The target was a DUF503 domain-containing protein from Syntrophomonadaceae.

Target sequence: MYVIYGHCELFLPYAANLKDKRMVIRSILDRLKKRINISALEIKYQDLWQRSMLGFAAVAASQTDLNLIREAVRSTLDLHLSEAEIIGLNFDIIPIISD

Starting nanobody, numbered sequentially along the chain: QVQLVESGGGLVQAGGSLRLSCAASGYISSDTYMGWFRQAPGKEREGVAAMRWGGSKGLYADSVKGRFTISRDKGKNTVYLQMDSLKPEDTATYYCAAIERIPDGEPINHWGQGTQVTVSS

Modelled complex:
Amino acid sequence: MYVIYGHCELFLPYAANLKDKRMVIRSILDRLKKRINISALEIKYQDLWQRSMLGFAAVAASQTDLNLIREAVRSTLDLHLSEAEIIGLNFDIIPIISD
Amino acid sequence: QVQLVESGGGLVQAGGSLRLSCAASGYISSDTYMGWFRQAPGKEREGVAAMRWGGSKGLYADSVKGRFTISRDKGKNTVYLQMDSLKPEDTATYYCAAIERIPDGEPINHWGQGTQVTVSS
């Protein structure tokens, strides 16, 4: 049993206002939450137009679930590579139930 | 100090095409982003497209995806915006920008003078 959490930094060099950024960020967060049971939100740079940091956390029952969560996060971000550049994506894992 | 000069604007009928050029005088690092922005009279400036100088992939605003293509030629120190399937709503002054990410805070933008694009119906 695990908690998987992490963050992603995004750069939107063409964005000219908060509306431009918010459209992209909302699309990413909404798609991610529809695909998996995960807590996700913008955790830094909320008032900046050209950058964002997303934070996320989920519970995983197994290594298979951990891999599915990682893949869902990466593939959701990959759907937006024409709109945002991924500067960094980091995961950490905490065991919550062991033998 | 980089200077940016846009060219290639003009009058075109809806459905037509234009290619904008942005010639840079000065050094552009591989991590600098080159971008296109536009502003119509009475409206806020909006972003159009950008790409990393050292890369090959374009980033696009949703309103121009599939119609506009950003590219660059390192040998000519120039970035381009190919605009196809133009609409009257694309009418604006188009600005080139050099965009530098910093460790924290708002990126630094260096602007060109702009070039006018007018799309008639």
């Amino acid at each position: 049993m695990y908690v998987i959490y992490g963050h992603c930094e995004l750069f939107l060099p063409y964005a000219a206002n908060l509306k431009d950024k918010r459209m992209v960020i909302r699309s990413i967060l909404d798609r991610l939450k529809k695909r998996i049971n995960i807590s996700a939100l913008e955790i830094k740079y909320q008032d900046l137009w050209q950058r964002s940091m997303l934070g996320f956390a989920a519970v995983a029952a197994s290594q298979t679930d951990l891999n599915l969560i990682r893949e869902a996060v990466r593939s959701t971000l990959d759907l937006h590579l024409s709109e945002a550049e991924i500067i960094g994506l980091n995961f950490d894992i905490i065991p919550i139930i062991s033998d | 100090q980089v200077q940016l000069v846009e060219s290639g604007g003009g009058l075109v009928q809806a459905g037509g095409s234009l290619r904008l050029s942005c010639a840079a005088s000065g050094y552009i690092s591989s991590d600098t982003y080159m971008g296109w922005f536009r502003q119509a009279p009475g409206k806020e400036r909006e972003g159009v497209a950008a790409m990393r100088w050292g890369g090959s992939k374009g980033l696009y605003a949703d309103s121009v995806k599939g119609r506009f293509t950003i590219s660059r030629d390192k040998g000519k120190n120039t970035v381009y915006l190919q605009m196809d399937s133009l609409k009257p709503e694309d009418t604006a002054t188009y600005y080139c920008a050099a965009i530098e990410r910093i460790p924290d805070g708002e990126p630094i933008n260096h602007w060109g003078q702009g070039t006018q694009v007018t799309v008639s119906s």

All structures and outcomes here were computed rather than measured, and real binding may differ.

## Trial 1: G105E and P107F

On this prediction, G105E with P107F would weaken binding relative to the reference, the best design so far. In CDR3, the Gly105 backbone had hydrogen-bonded to target Arg51, while Pro107 lay against target Phe11 and Gln50. The variant could not be placed reliably, perhaps because the loop's shape depended on glycine or proline.

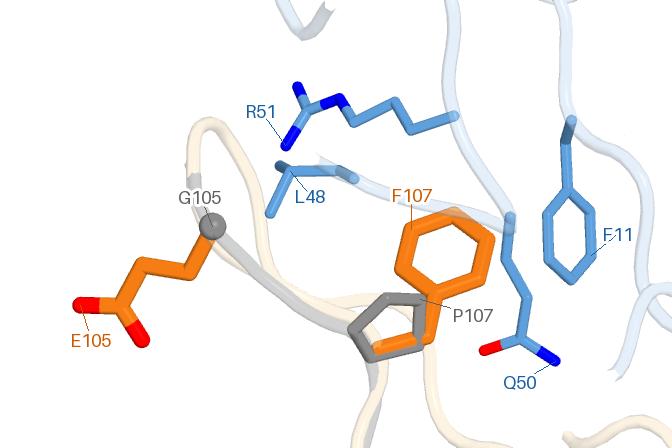
G105E and P107F near target Phe11, Gln50 and Arg51, with old side chains gray, new ones orange and target residues blue. The close-ups each come from a single predicted structure, whose polar contacts are dashed; only those that persist from model to model count as bonds in the text.

## Trial 2: G58D

Checked in silico, G58D looked like a downgrade. Gly58, in CDR2, had only grazed target Leu81 and Ser82. No dependable complex emerged, and such slight contacts did not explain the loss.

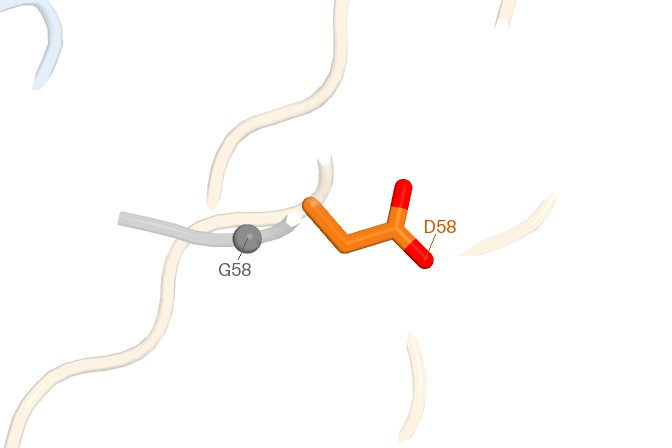
G58D, with no target residue close enough to be drawn.

## Trial 3: L59P

L59P was flagged for predicted binding far looser than that of the reference. Leu59, in CDR2, had nestled among target Pro13, Tyr14 and Ser82 to Ala84. The variant's position was uncertain; proline may have both underfilled this site and distorted the binder's backbone.

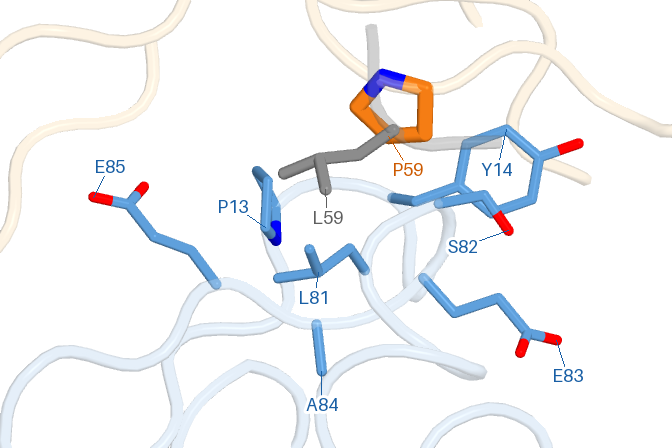
L59P near target Pro13, Tyr14 and Leu81 to Glu85.

## Trial 4: R101I and I102E

Introduced into the reference, R101I and I102E loosened predicted binding. In CDR3, Arg101 had rested on target Phe11 and Ile87, close to the like-charged target Arg51, to which the Ile102 backbone hydrogen-bonded. Removing that apparent repulsion brought no net benefit, and no convincing binding mode remained.

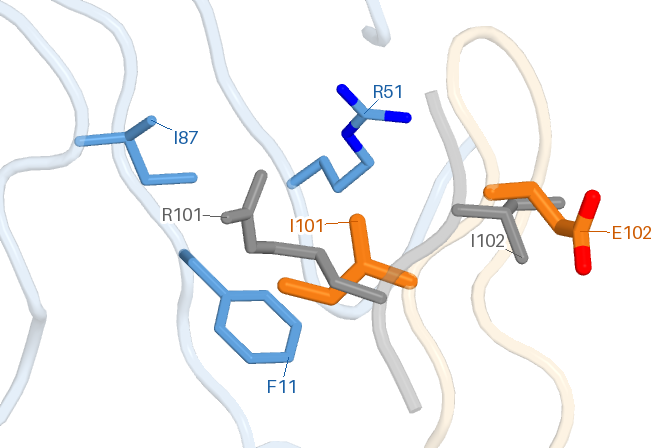
R101I and I102E near target Phe11, Arg51 and Ile87.

## Trial 5: Y33V and P107V

The interaction made by the Y33V/P107V variant was predicted to lose much of its strength. Tyr33, in CDR1, had covered target Phe11, Pro13 and Glu85 and hydrogen-bonded to the last, which valine's side chain cannot do. Pro107 had also touched target Phe11, so both edits may have stripped cover from that ring, although the new arrangement was unresolved.

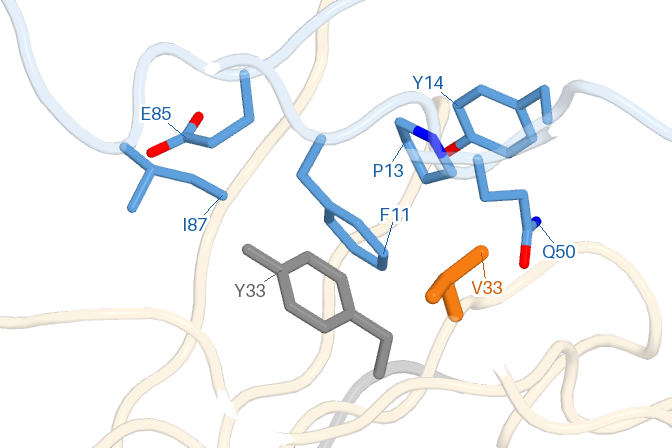
Y33V near target Phe11, Pro13 and Glu85.

## Trial 6: R101H and G105T

On this prediction, R101H with G105T would make binding weaker. His101 met target Phe11, Arg51 and Ile87, and Thr105 kept the backbone hydrogen bond to target Arg51. Binder Pro103, however, lost its own backbone bond to that arginine, suggesting that CDR3 had shifted.

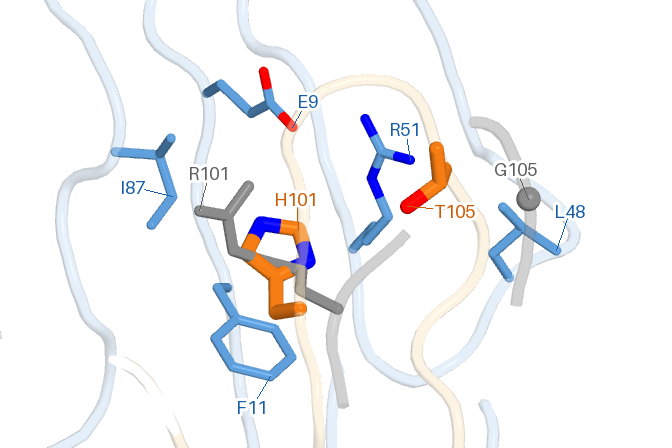
R101H and G105T near target Phe11, Arg51 and Ile87.

## Trial 7: I99W and G105E

Examined computationally, I99W with G105E looked like a severe downgrade. Ile99, in CDR3, had touched target Pro13, and the Gly105 backbone had bonded to target Arg51. The variant had no trustworthy placement. Tryptophan may have been too bulky, but its effect was not isolated.

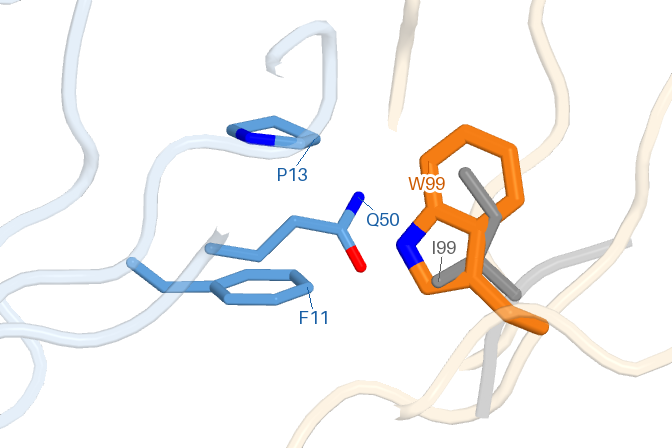
I99W near target Phe11, Pro13 and Gln50.

## Trial 8: D104W

D104W was predicted to bind more loosely than the reference. Asp104, in CDR3, had hydrogen-bonded to target Tyr45. A large, uncharged ring presumably suited this polar site poorly, though the variant's contacts could not be established.

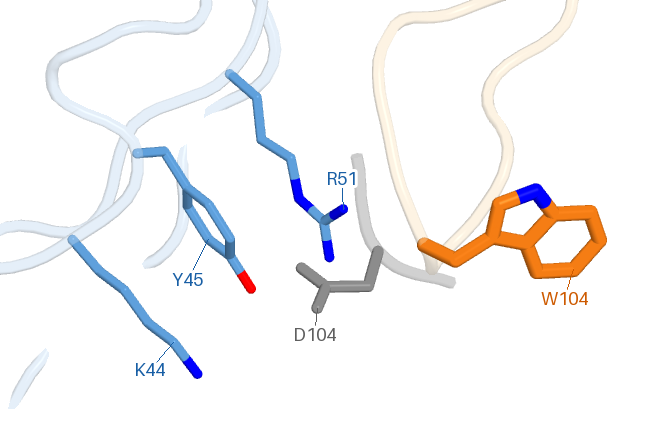
D104W near target Lys44, Tyr45 and Arg51.

## Trial 9: Y33V and I102M

Built into the reference, Y33V and I102M greatly loosened modelled binding, leaving no credible complex. Ile102 had bonded to target Arg51 through its backbone, which methionine shares. The likelier cause was therefore removal of the Tyr33 ring and hydroxyl, as in trial 5, although Y33V was never tried alone.

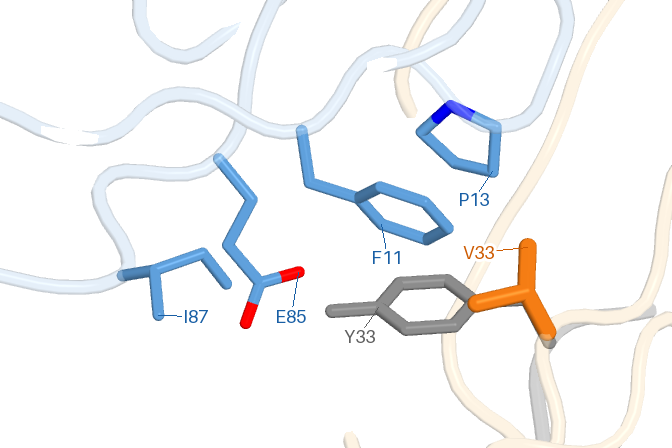
Y33V, with the variant laid onto the earlier design's pose, near target Phe11, Pro13 and Glu85.

## Trial 10: R101S

The R101S variant's computed interaction lost strength against the reference. Its placement was uncertain, but serine was probably too short to reach across target Phe11 and Ile87. This single edit suggested that arginine's contacts outweighed any repulsion from target Arg51.

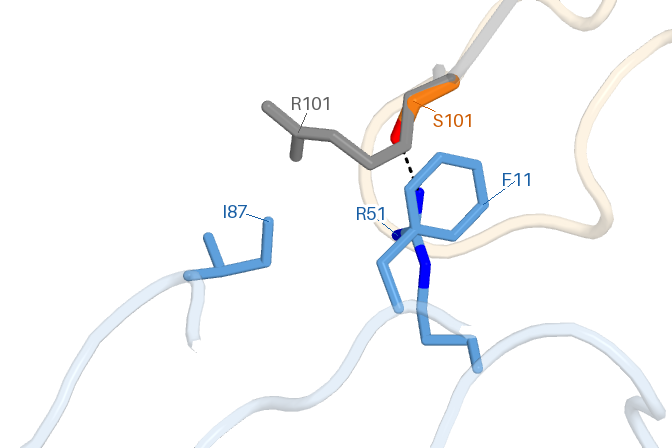
R101S near target Phe11, Arg51 and Ile87.

## Trial 11: G58E and D104N

On this prediction, G58E with D104N would weaken binding. Gly58 had made little contact, whereas Asp104 had bonded to target Tyr45. Asparagine can still hydrogen-bond but lacks the charge. With no reliable structure, and both positions already sensitive to single edits, either change could have been responsible.

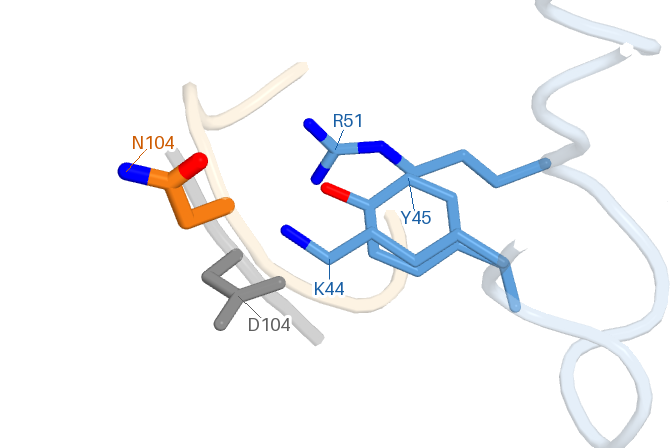
D104N near target Lys44, Tyr45 and Arg51.

## Trial 12: R52K and R101K

Checked in silico, R52K with R101K appeared to be a step down. In CDR2, Lys52 only brushed target Glu85, as arginine had. Lys101 kept target Phe11 but lost Ile87, while binder Pro107 gained contact with target Arg51. Positive charge alone seemed insufficient to replace arginine's broad, flat tip.

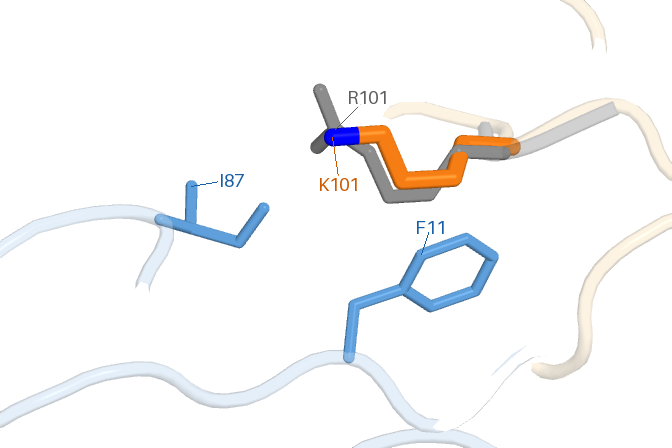
R101K near target Phe11 and Ile87.

## Trial 13: L59N and E106F

L59N with E106F was flagged for modelled binding much looser than that of the reference. Leu59 had filled the site beside target Pro13 and Tyr14, and Glu106, in CDR3, had leaned on target Leu48. The variant could not be positioned with confidence. Polar asparagine may have replaced leucine poorly, but the edits were not separated.

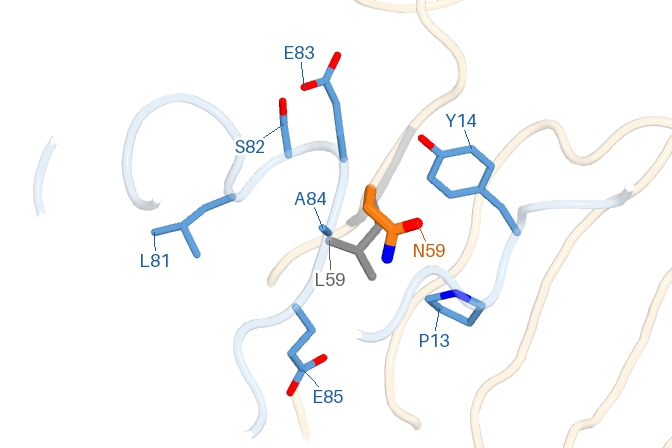
L59N, with the variant laid onto the earlier design's pose, near target Pro13, Tyr14 and Leu81 to Glu85.

## Trial 14: L59F and I102V

Engineered into the reference, L59F and I102V tightened predicted binding. Phe59 kept target Pro13 and Ser82 to Ala84, exchanging Tyr14 for Glu85, while Val102 preserved the backbone bond to target Arg51. Binder Asp104 gained a salt bridge to target Lys44, binder Glu44 reached target Asn17, and binder Ile99 left target Pro13. The larger ring may have fitted better, though neither edit could be credited alone. Both were carried forward.

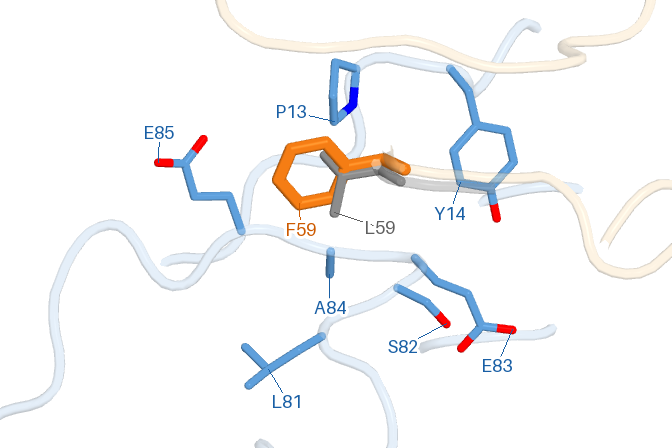
L59F near target Pro13, Tyr14 and Leu81 to Glu85.

## Trial 15: E106Q

The interaction made by the E106Q variant was expected to gain strength over the new reference. Whereas Glu106 had touched target Leu48, Gln106 lay against target Trp49 and hydrogen-bonded to target Gln50, and binder Ile99 regained target Pro13. A neutral amide, able to donate hydrogen bonds, probably suited this uncharged stretch better than a carboxylate. The edit was retained.

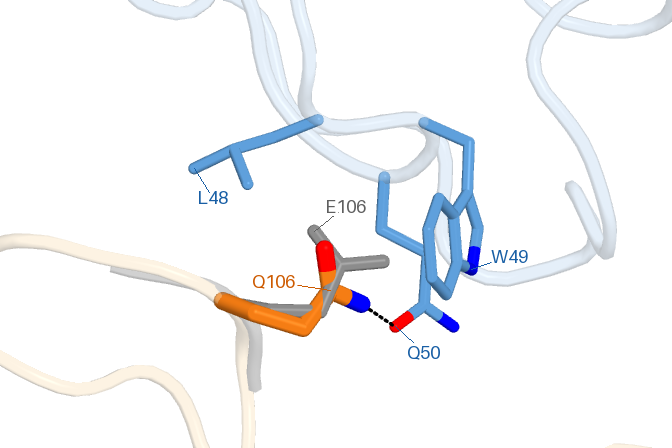
E106Q near target Leu48, Trp49 and Gln50.

## Trial 16: K57R and N109T

On this prediction, K57R with N109T would strengthen binding. In CDR2, Arg57 settled against target Leu81, which lysine had only skimmed. In CDR3, Thr109 gave up asparagine's hydrogen bond to target Gln50 and found no steady partner. Binder Arg45 lost its backbone bond to target Asn17, and binder Ile99 again left target Pro13. Closer contact with Leu81 may have helped, but the contacts did not fully explain the gain. Both edits joined the reference.

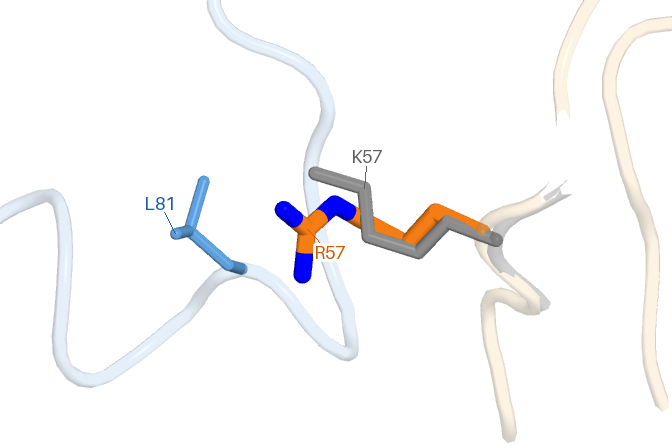
K57R near target Leu81.

## Trial 17: F59L and R101Y

Assessed computationally, F59L with R101Y looked like a major downgrade. Leu59 recovered target Tyr14 but lost the Leu81 contact that Phe59 had by then acquired. Tyr101 kept target Phe11 and Ile87 and hydrogen-bonded to target Glu9 and Arg51, but forfeited the salt bridge that Arg101 now made with Glu9. Binder Arg52 also lost a salt bridge, to target Glu85, while binder Ile99 returned to target Pro13. The missing charge pairs may have outweighed the new hydrogen bonds. Neither edit was kept.

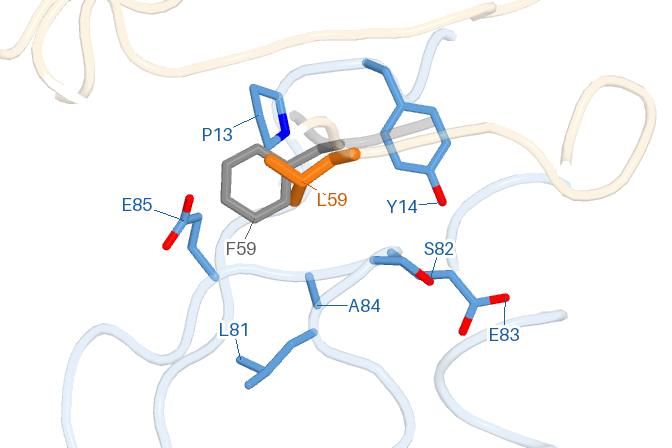
F59L near target Pro13, Tyr14 and Leu81 to Glu85.

## The resulting design

The best design was that of trial 16, carrying K57R, L59F, I102V, E106Q and N109T. It was predicted to bind far better than the starting nanobody, through a confidently modelled interface.

Final sequence: QVQLVESGGGLVQAGGSLRLSCAASGYISSDTYMGWFRQAPGKEREGVAAMRWGGSRGFYADSVKGRFTISRDKGKNTVYLQMDSLKPEDTATYYCAAIERVPDGQPITHWGQGTQVTVSS

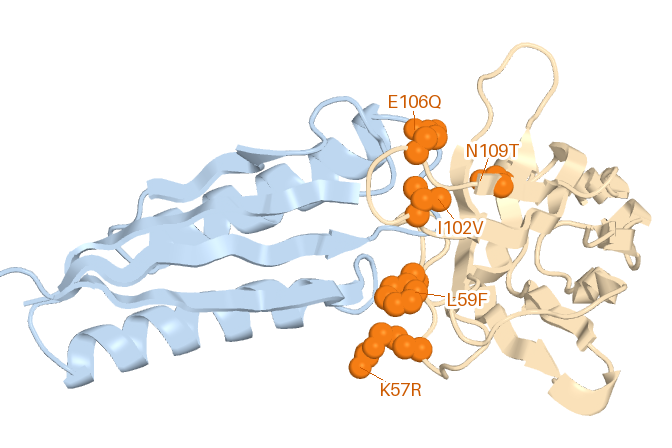
The final complex, with the target pale blue, the binder pale orange and side chains that differ from the start as orange spheres.

The predictions favored covering target Phe11 and Pro13 with binder Tyr33, which also hydrogen-bonded to target Glu85. They favored a large hydrophobic side chain at binder position 59, phenylalanine in the best design, against target Pro13 and Leu81 to Glu85, with binder Arg57 also on Leu81. In CDR3, they favored arginine at 101 to span target Phe11 and Ile87 and pair with Glu9, aspartate at 104 for target Lys44 and Tyr45, and neutral glutamine at 106 beside target Trp49. The backbone at binder positions 102, 103 and 105 held target Arg51.

The predictions argued against acidic residues at binder position 58, proline at 59, serine at 101 and tryptophan at 104. On the weaker evidence of paired edits, they also discouraged valine at 33, asparagine at 59, other replacements of Arg101, and changes to Gly105 or Pro107.